A single tryptophan lies among the strands that form this site on the target, a DUF3168 domain-containing protein from Sphingomonadaceae, with small side chains, prolines and charged residues around it. The binder is a 68-residue helical minibinder. Nothing here is measured by experiment: structures and binding effects alike are computational predictions.

Target sequence: MSAGGELQTAIASALAGVEVTGVFDGPPARAAYPYVALDATTESDWGHKSGVGREVLVAITLWDDQPVRLHGLADQVEAALEGLTAVEGWQLVTMQLVRRRVVRDVAGPWAAAIDYRARMLSSRQ

Starting binder: MPAPTREEQRRAWRIERRLIFGDPDDLSDDERRRLMDELARFFDRVAESGEEPAEWIVFGYRQFLRLQ

A model of the two together, with the target as the first chain:
Amino acid sequence: MSAGGELQTAIASALAGVEVTGVFDGPPARAAYPYVALDATTESDWGHKSGVGREVLVAITLWDDQPVRLHGLADQVEAALEGLTAVEGWQLVTMQLVRRRVVRDVAGPWAAAIDYRARMLSSRQ
Amino acid sequence: MPAPTREEQRRAWRIERRLIFGDPDDLSDDERRRLMDELARFFDRVAESGEEPAEWIVFGYRQFLRLQ
Repeated sequence: MSAGGELQTAIASALAGVEVTGVFDGPPARAAYPYVALDATTESDWGHKSGVGREVLVAITLWDDQPVRLHGLADQVEAALEGLTAVEGWQLVTMQLVRRRVVRDVAGPWAAAIDYRARMLSSRQ
Repeated sequence: MPAPTREEQRRAWRIERRLIFGDPDDLSDDERRRLMDELARFFDRVAESGEEPAEWIVFGYRQFLRLQ
């Protein structure tokens, strides 16, 4: 129903073709590499004069212990999100990449943070 | 000593993402210090809970130590 809730559902579906062990709502306690943590719960009004507009900040974190695989999977995540066209009850006006950054823990995994800004209009009149 | 709730963990996670992966120009020195202090308290709570910390917490703690 909310823009963020419907967008999160659509993103999870779009990522179904990406070869990860799971796509989780927020950070899981434990999961097998590679996996995605997704957070689309930050939304605000997008001051659109002709309808109900929402801006949703999408925070995606991809975790892996293999850096070449991580970068490849990050490319696939971006392609899936930028190919996204339909969100139930909302027109997806833009899906703009804000930032992609990869950080490695010396003893642990590699993590890719991929941030998007989505701007959406309600399809209801 | 109860472990942090899911909501507290999601907030801590968002703070980690801002500090570790974010643009340093997006935070004033005062705001950065406040977020670092909040994250330190979160790590203390996790340690005091006695529960094995989630991997993202361990990762964040290691990065937090490097940011100090």

Each mutant is made from the best design so far and compared with it, and its mutations are kept only if it ranks better. Residues belong to the binder unless marked as the target's.

What does I20D/E52Y do to the starting design? The mutant ranks worse. In helix 1, D20 keeps a backbone hydrogen bond to target R101 but loses the isoleucine's packing on target V103. In the loop before helix 3, Y52 gives up a salt bridge to target R30 and finds no steady partner. Either loss could be responsible.

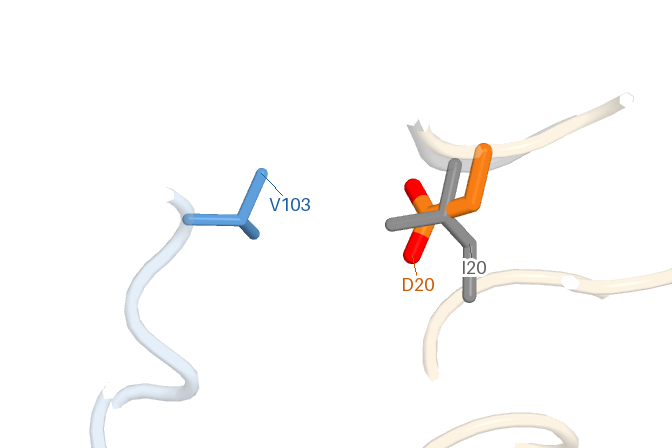
I20D beside target V103, with the old side chain in gray, the new one in orange and the target in blue. Throughout, dashed lines are the polar contacts of just the one model drawn; the text follows the consensus of the predictions, so the two can differ.

How does E52D/R62G fare? It is expected to be a weaker binder. D52 keeps its charge but no longer pairs with target R30, perhaps because it is one carbon shorter. In helix 3, glycine removes the arginine that lay against target D105 and formed a salt bridge with it, so two charge pairs disappear together.

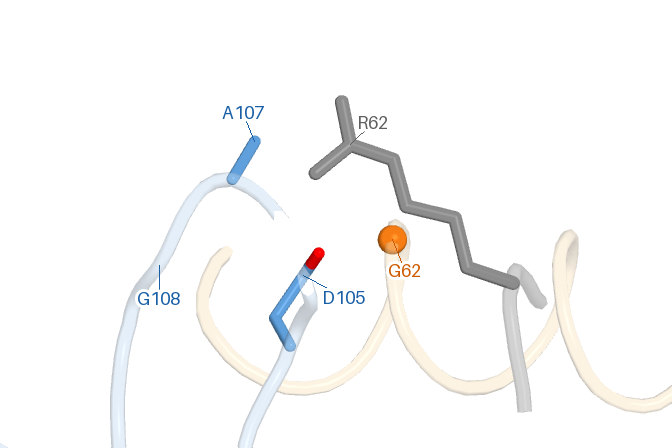
R62G with target D105, A107 and G108.

What follows from E55P/Q63L, both in helix 3? The ranking is about the same. Proline gives up the hydrogen bond and packing between E55 and target Y33, while residue 63 only grazes the target before and after. F59 gains a contact with target R104, which may offset the loss.

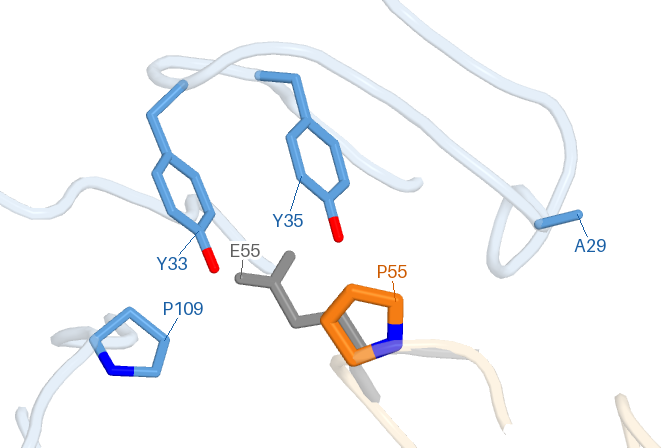
E55P with target A29, Y33, Y35 and P109.

Where does I20D/F21L stand? It ranks worse. F21 in helix 1 spans target V103, A111 and A113, whereas leucine reaches only the last of these, and D20 merely brushes target R101. Small nonpolar side chains leave room on a sheet for a broad partner, so uncovering this patch is a likely cost.

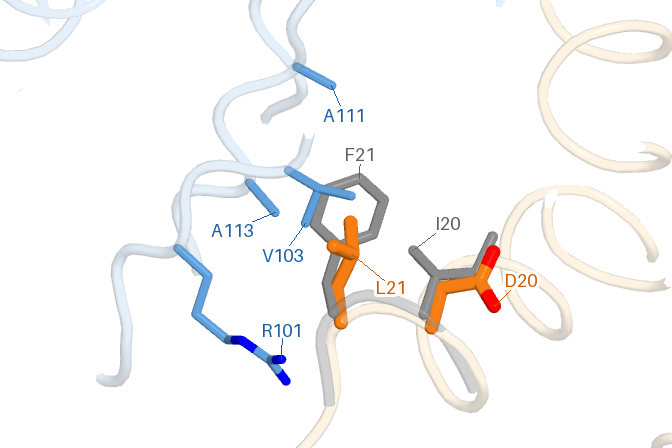
F21L and I20D with target R101, V103, A111 and A113.

What happens with R6Y/W13Y in helix 1? This mutant is expected to be a stronger binder, and it becomes the best design so far. Y6 loses the salt bridge to target D25 but keeps a hydrogen bond to its backbone. Y13 still rests on target P27 and trades packing on target T61 and W63 for a hydrogen bond to that threonine. The new bond may help, though the two mutations are not separated here.

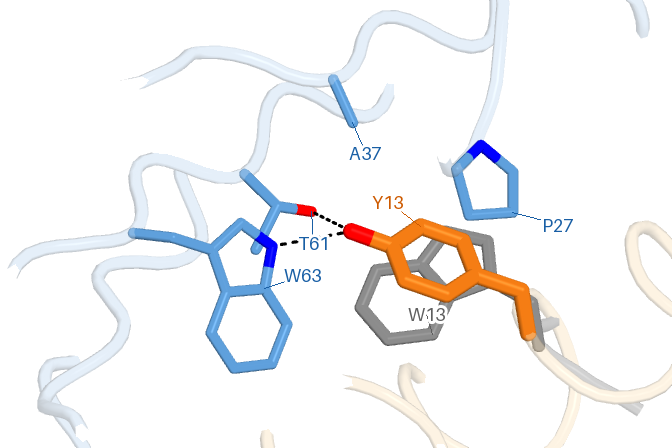
W13Y with target P27, A37, T61 and W63.

What does E55L do by itself? The design ranks worse. The glutamate's hydrogen bond to target Y33 gives way to leucine packing on the same residue. A polar contact may suit this spot better, but the earlier mutant with P55 lost that bond without an overall penalty, so the fit of leucine itself may also matter.

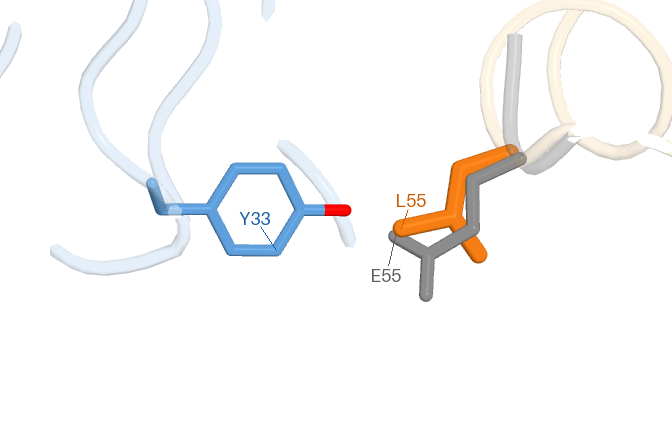
E55L beside target Y33.

How does I20H/F21Q compare? A weaker binder is expected. H20 lies against target R101 and hydrogen-bonds to it, and Q21 touches target D115, but neither covers the target's V103, A111 and A113 any longer. The loop residue D26 also switches its salt bridge from target R99 to target R117. The new polar contacts apparently do not repay the lost hydrophobic cover.

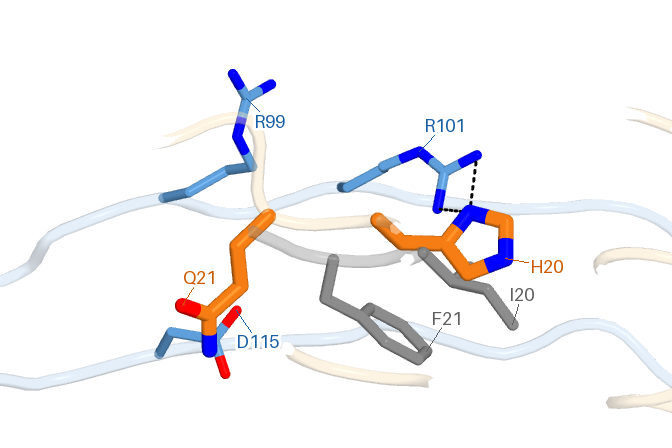
F21Q and I20H with target R99, R101 and D115, the old binder overlaid on the new pose.

What is the effect of Y6R/D26E? The ranking hardly moves, so Y6 and D26 stay. R6 hydrogen-bonds to the backbone of target D25, as the tyrosine did, and also to that of target P27. E26 preserves the salt bridge to target R99. This hints that W13Y drove the earlier gain, although D26E could mask an effect at position 6.

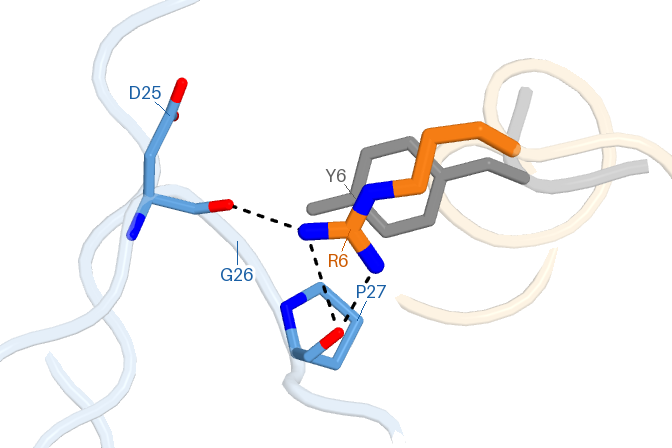
Y6R with target D25, G26 and P27.

What comes of Y13F/E55Q? It ranks better, and both mutations are carried forward. F13 loses the hydroxyl's hydrogen bond but packs against the target's P27, T61 and W63. Q55 leaves target Y33 for the adjoining stretch of loop, where it makes a backbone-to-backbone hydrogen bond with target A29, rests on target R30 and hydrogen-bonds to the backbone of target A31. Fuller ring packing, a closer hold on the loop, or both could explain the gain.

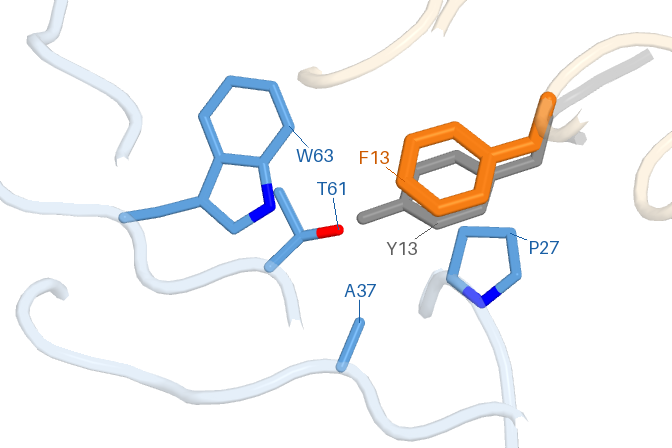
Y13F with target P27, A37, T61 and W63.

How does R11E/Q63A turn out? Predicted binding is about the same. Position 11 in helix 1 has no steady target contact with either charge. A63 loses the glutamine's packing on target V103 and its hydrogen bond to the backbone of target R104, which suggests that these contacts contribute little.

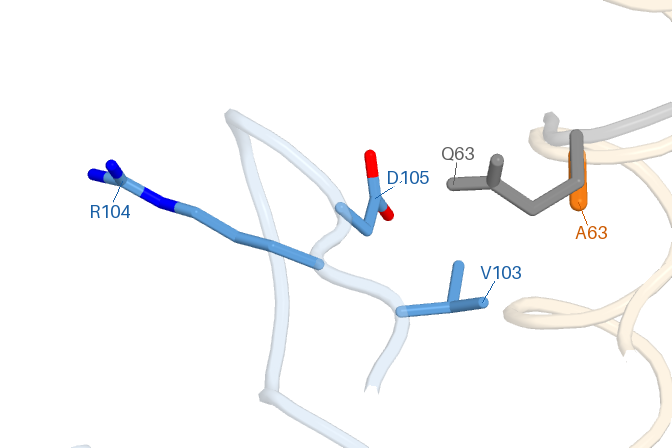
Q63A with target V103, R104 and D105.

What about F59E/R62Y in helix 3? The mutant ranks worse. F59 lies across the target's W63, V103, D105 and P109; glutamate keeps only the proline contact and adds a hydrogen bond to target Y33. Y62 loses both the salt bridge and the packing with target D105. Stripping away an aromatic ring and making the helix more negative near an aspartate are both plausible costs.

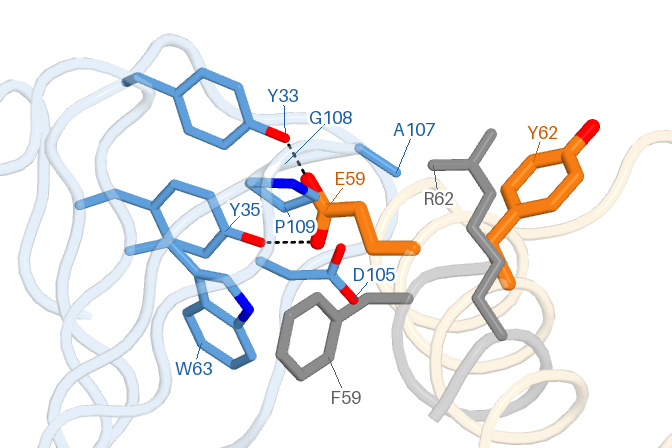
F59E and R62Y with target Y33, W63, D105 and P109 among the residues drawn.

Where does F13L/E52R land? It is expected to be a weaker binder. L13 touches target P27 but no longer target T61 or W63. R52 puts a positive charge where glutamate paired with target R30, and that bridge vanishes, along with the contacts of Q55 to target A29 and R30. The penalty could arise on the sheet, at the loop or at both.

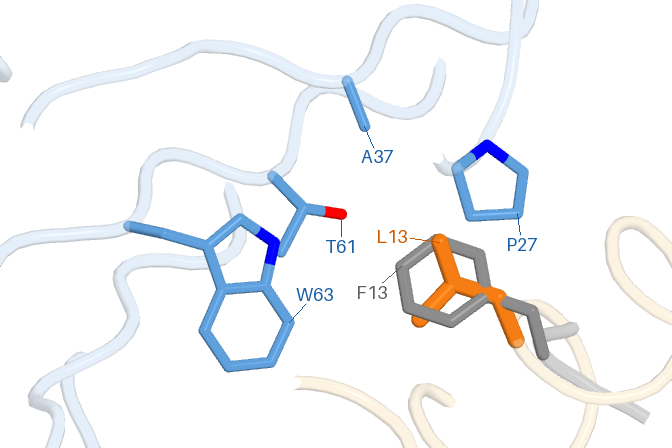
F13L with target P27, A37, T61 and W63.

What does Q63M do alone? It ranks about level, and Q63 stays. Methionine rests on target D105 in place of the glutamine's contacts with target V103 and R104. Together with the leucine and alanine mutants, this suggests that position 63 accepts a range of uncharged side chains.

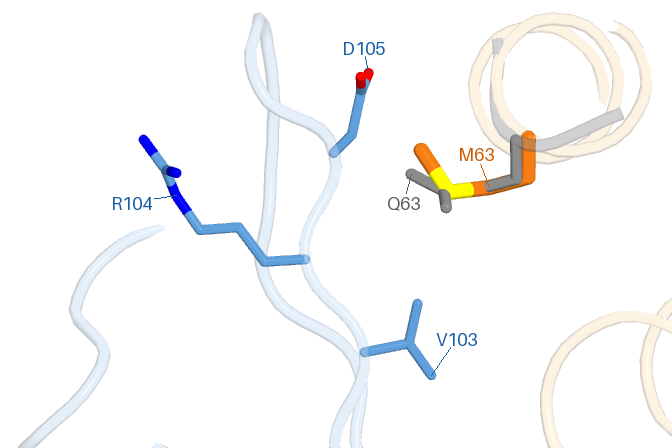
Q63M with target V103, R104 and D105.

How does R10Y/R17V in helix 1 fare? It ranks far worse. R10 had bridged the target's D25 and D39. R17 had lain over the target's A59 and A113, hydrogen-bonded to its T61 and the backbone of its I60, and paired with its D115. The mutant cannot be placed reliably on the target, so its contacts are unknown, but losing two arginines that face three aspartates is the likely cause.

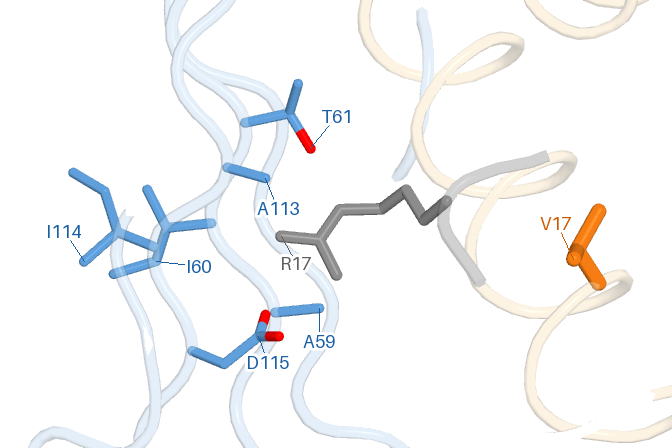
R17V with target A59, I60, T61, A113, I114 and D115, the mutant overlaid on the earlier design's pose.

What results from R66V, near the end of helix 3? A stronger binder is expected, and V66 is kept. The arginine only skims target R104 and V106, and valine has no steady target contact, so local contacts do not explain the gain. Removing a positive charge near target R104 may help. Elsewhere, R10 gains packing on target G26, while E52 and P53 add contacts with target R30.

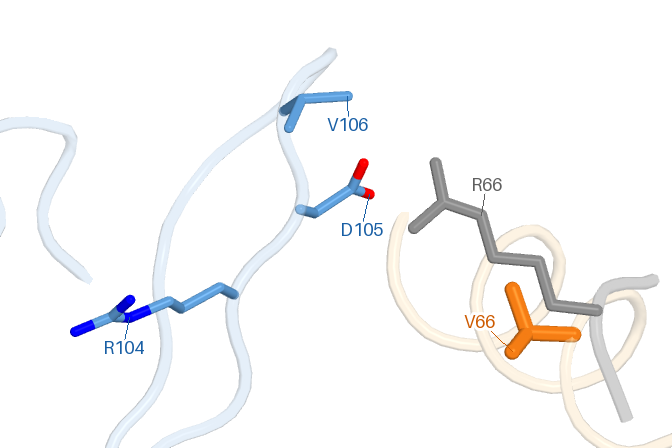
R66V with target R104, D105 and V106.

What happens with F59N/Q63K? This is expected to be a far weaker binder. F59 had covered the target's V103, D105, P109 and A111, with Q63 also touching the valine. Neither replacement holds a steady contact, and the binder takes a different pose. The tolerance of position 63 points toward the lost ring as the cause, although lysine is not tested there alone.

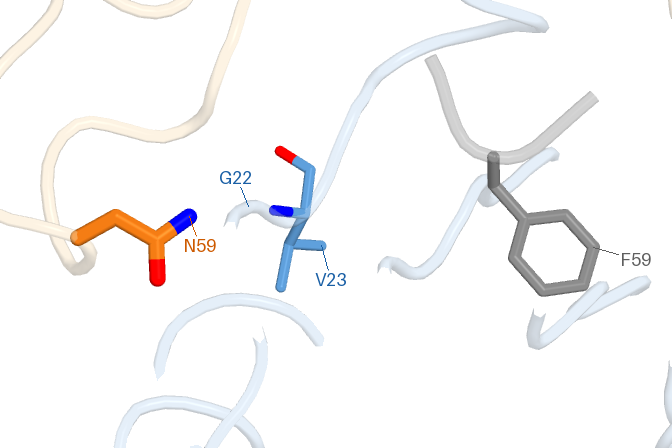
F59N with target G22 and V23, the old binder overlaid on the new pose.

How does F21W/D23N compare? It ranks worse. W21 keeps the phenylalanine's partners and adds target A112 and a backbone hydrogen bond to target R99, while loop residue 23 stays at the fringe of the interface. However, I20 comes off target V103, F13 comes off target T61, and R14 loses its salt bridge to target D39. The larger ring may nudge helix 1 out of place, though D23N could contribute.

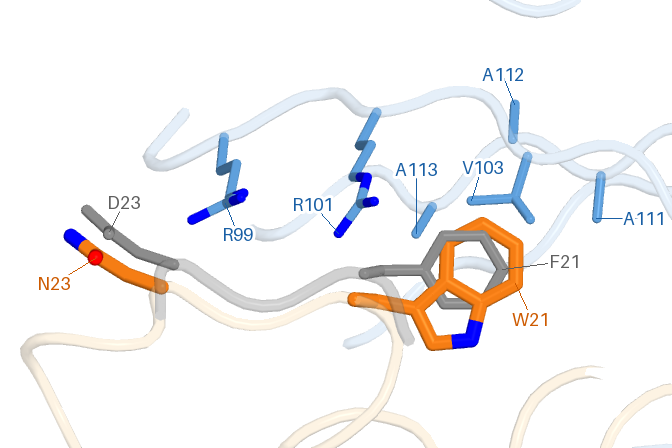
F21W and D23N with target R99, R101, V103, A111, A112 and A113.

What does F13V/R17K do? The mutant ranks far worse. No trustworthy pose emerges, so only the old contacts offer clues. Valine is probably too short to span the target's P27, T61 and W63. Lysine keeps the charge of R17 but lacks the flat guanidinium group that can serve several polar partners at once. The two effects cannot be separated.

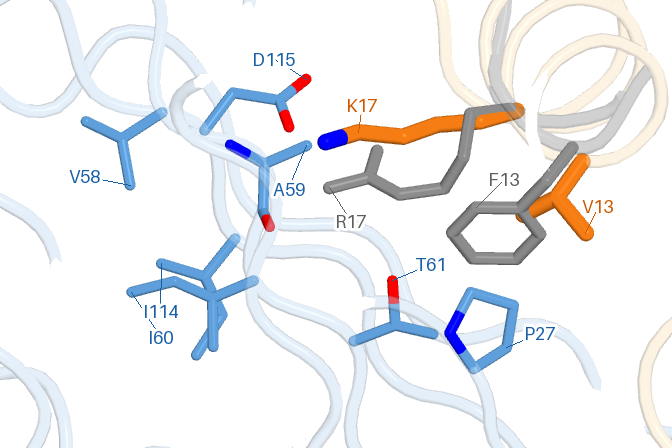
R17K and F13V with target P27, A59, I60, T61 and D115 among the residues drawn, the mutant overlaid on the earlier design's pose.

The best design overall carries R6Y/W13F/E55Q/R66V. It ranks far better than the start, and its interface is predicted with confidence.

Final binder: MPAPTYEEQRRAFRIERRLIFGDPDDLSDDERRRLMDELARFFDRVAESGEEPAQWIVFGYRQFLVLQ

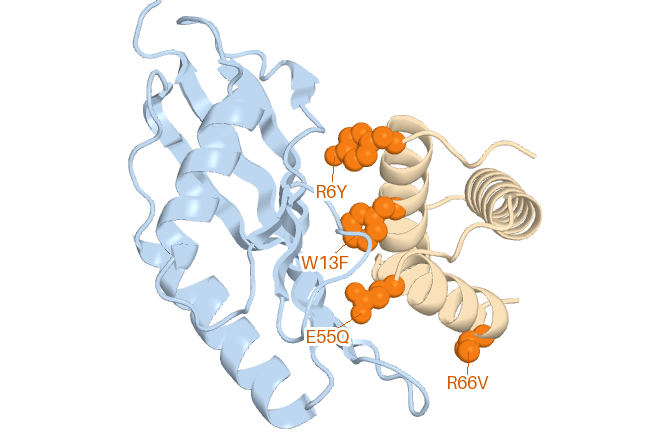
The final complex, with the target in pale blue, the binder in pale orange and the side chains that differ from the start as orange spheres.

Against this target, the predictions favor a first helix that combines arginines with nonpolar side chains. R10, R14 and R17 meet the target's D25, D39 and D115, with R17 also packing and hydrogen-bonding across the strands. Position 13 favors an aromatic ring, in the best design a phenylalanine against the target's P27, T61 and W63. I20 and F21 cover the patch formed by the target's V103, A111 and A113.

On helix 3, W56, which is never varied, rests on target P27 and W63. The predictions favor a ring at 59 beside target V103 and an arginine at 62 for target D105. Glutamate at 52 and glutamine at 55 hold the target loop from A29 to A31, and either acidic residue at 26 pairs with target R99. Positions 6, 11 and 63 appear more permissive, and valine is preferred to arginine at 66.

The predictions disfavor leucine at 55. Judging from paired mutations, they also argue against aliphatic residues at 13, polar residues at 20, 21 or 59, a smaller or larger replacement for F21, and giving up R10, R17, E52 or R62, even where the substitute keeps the same charge.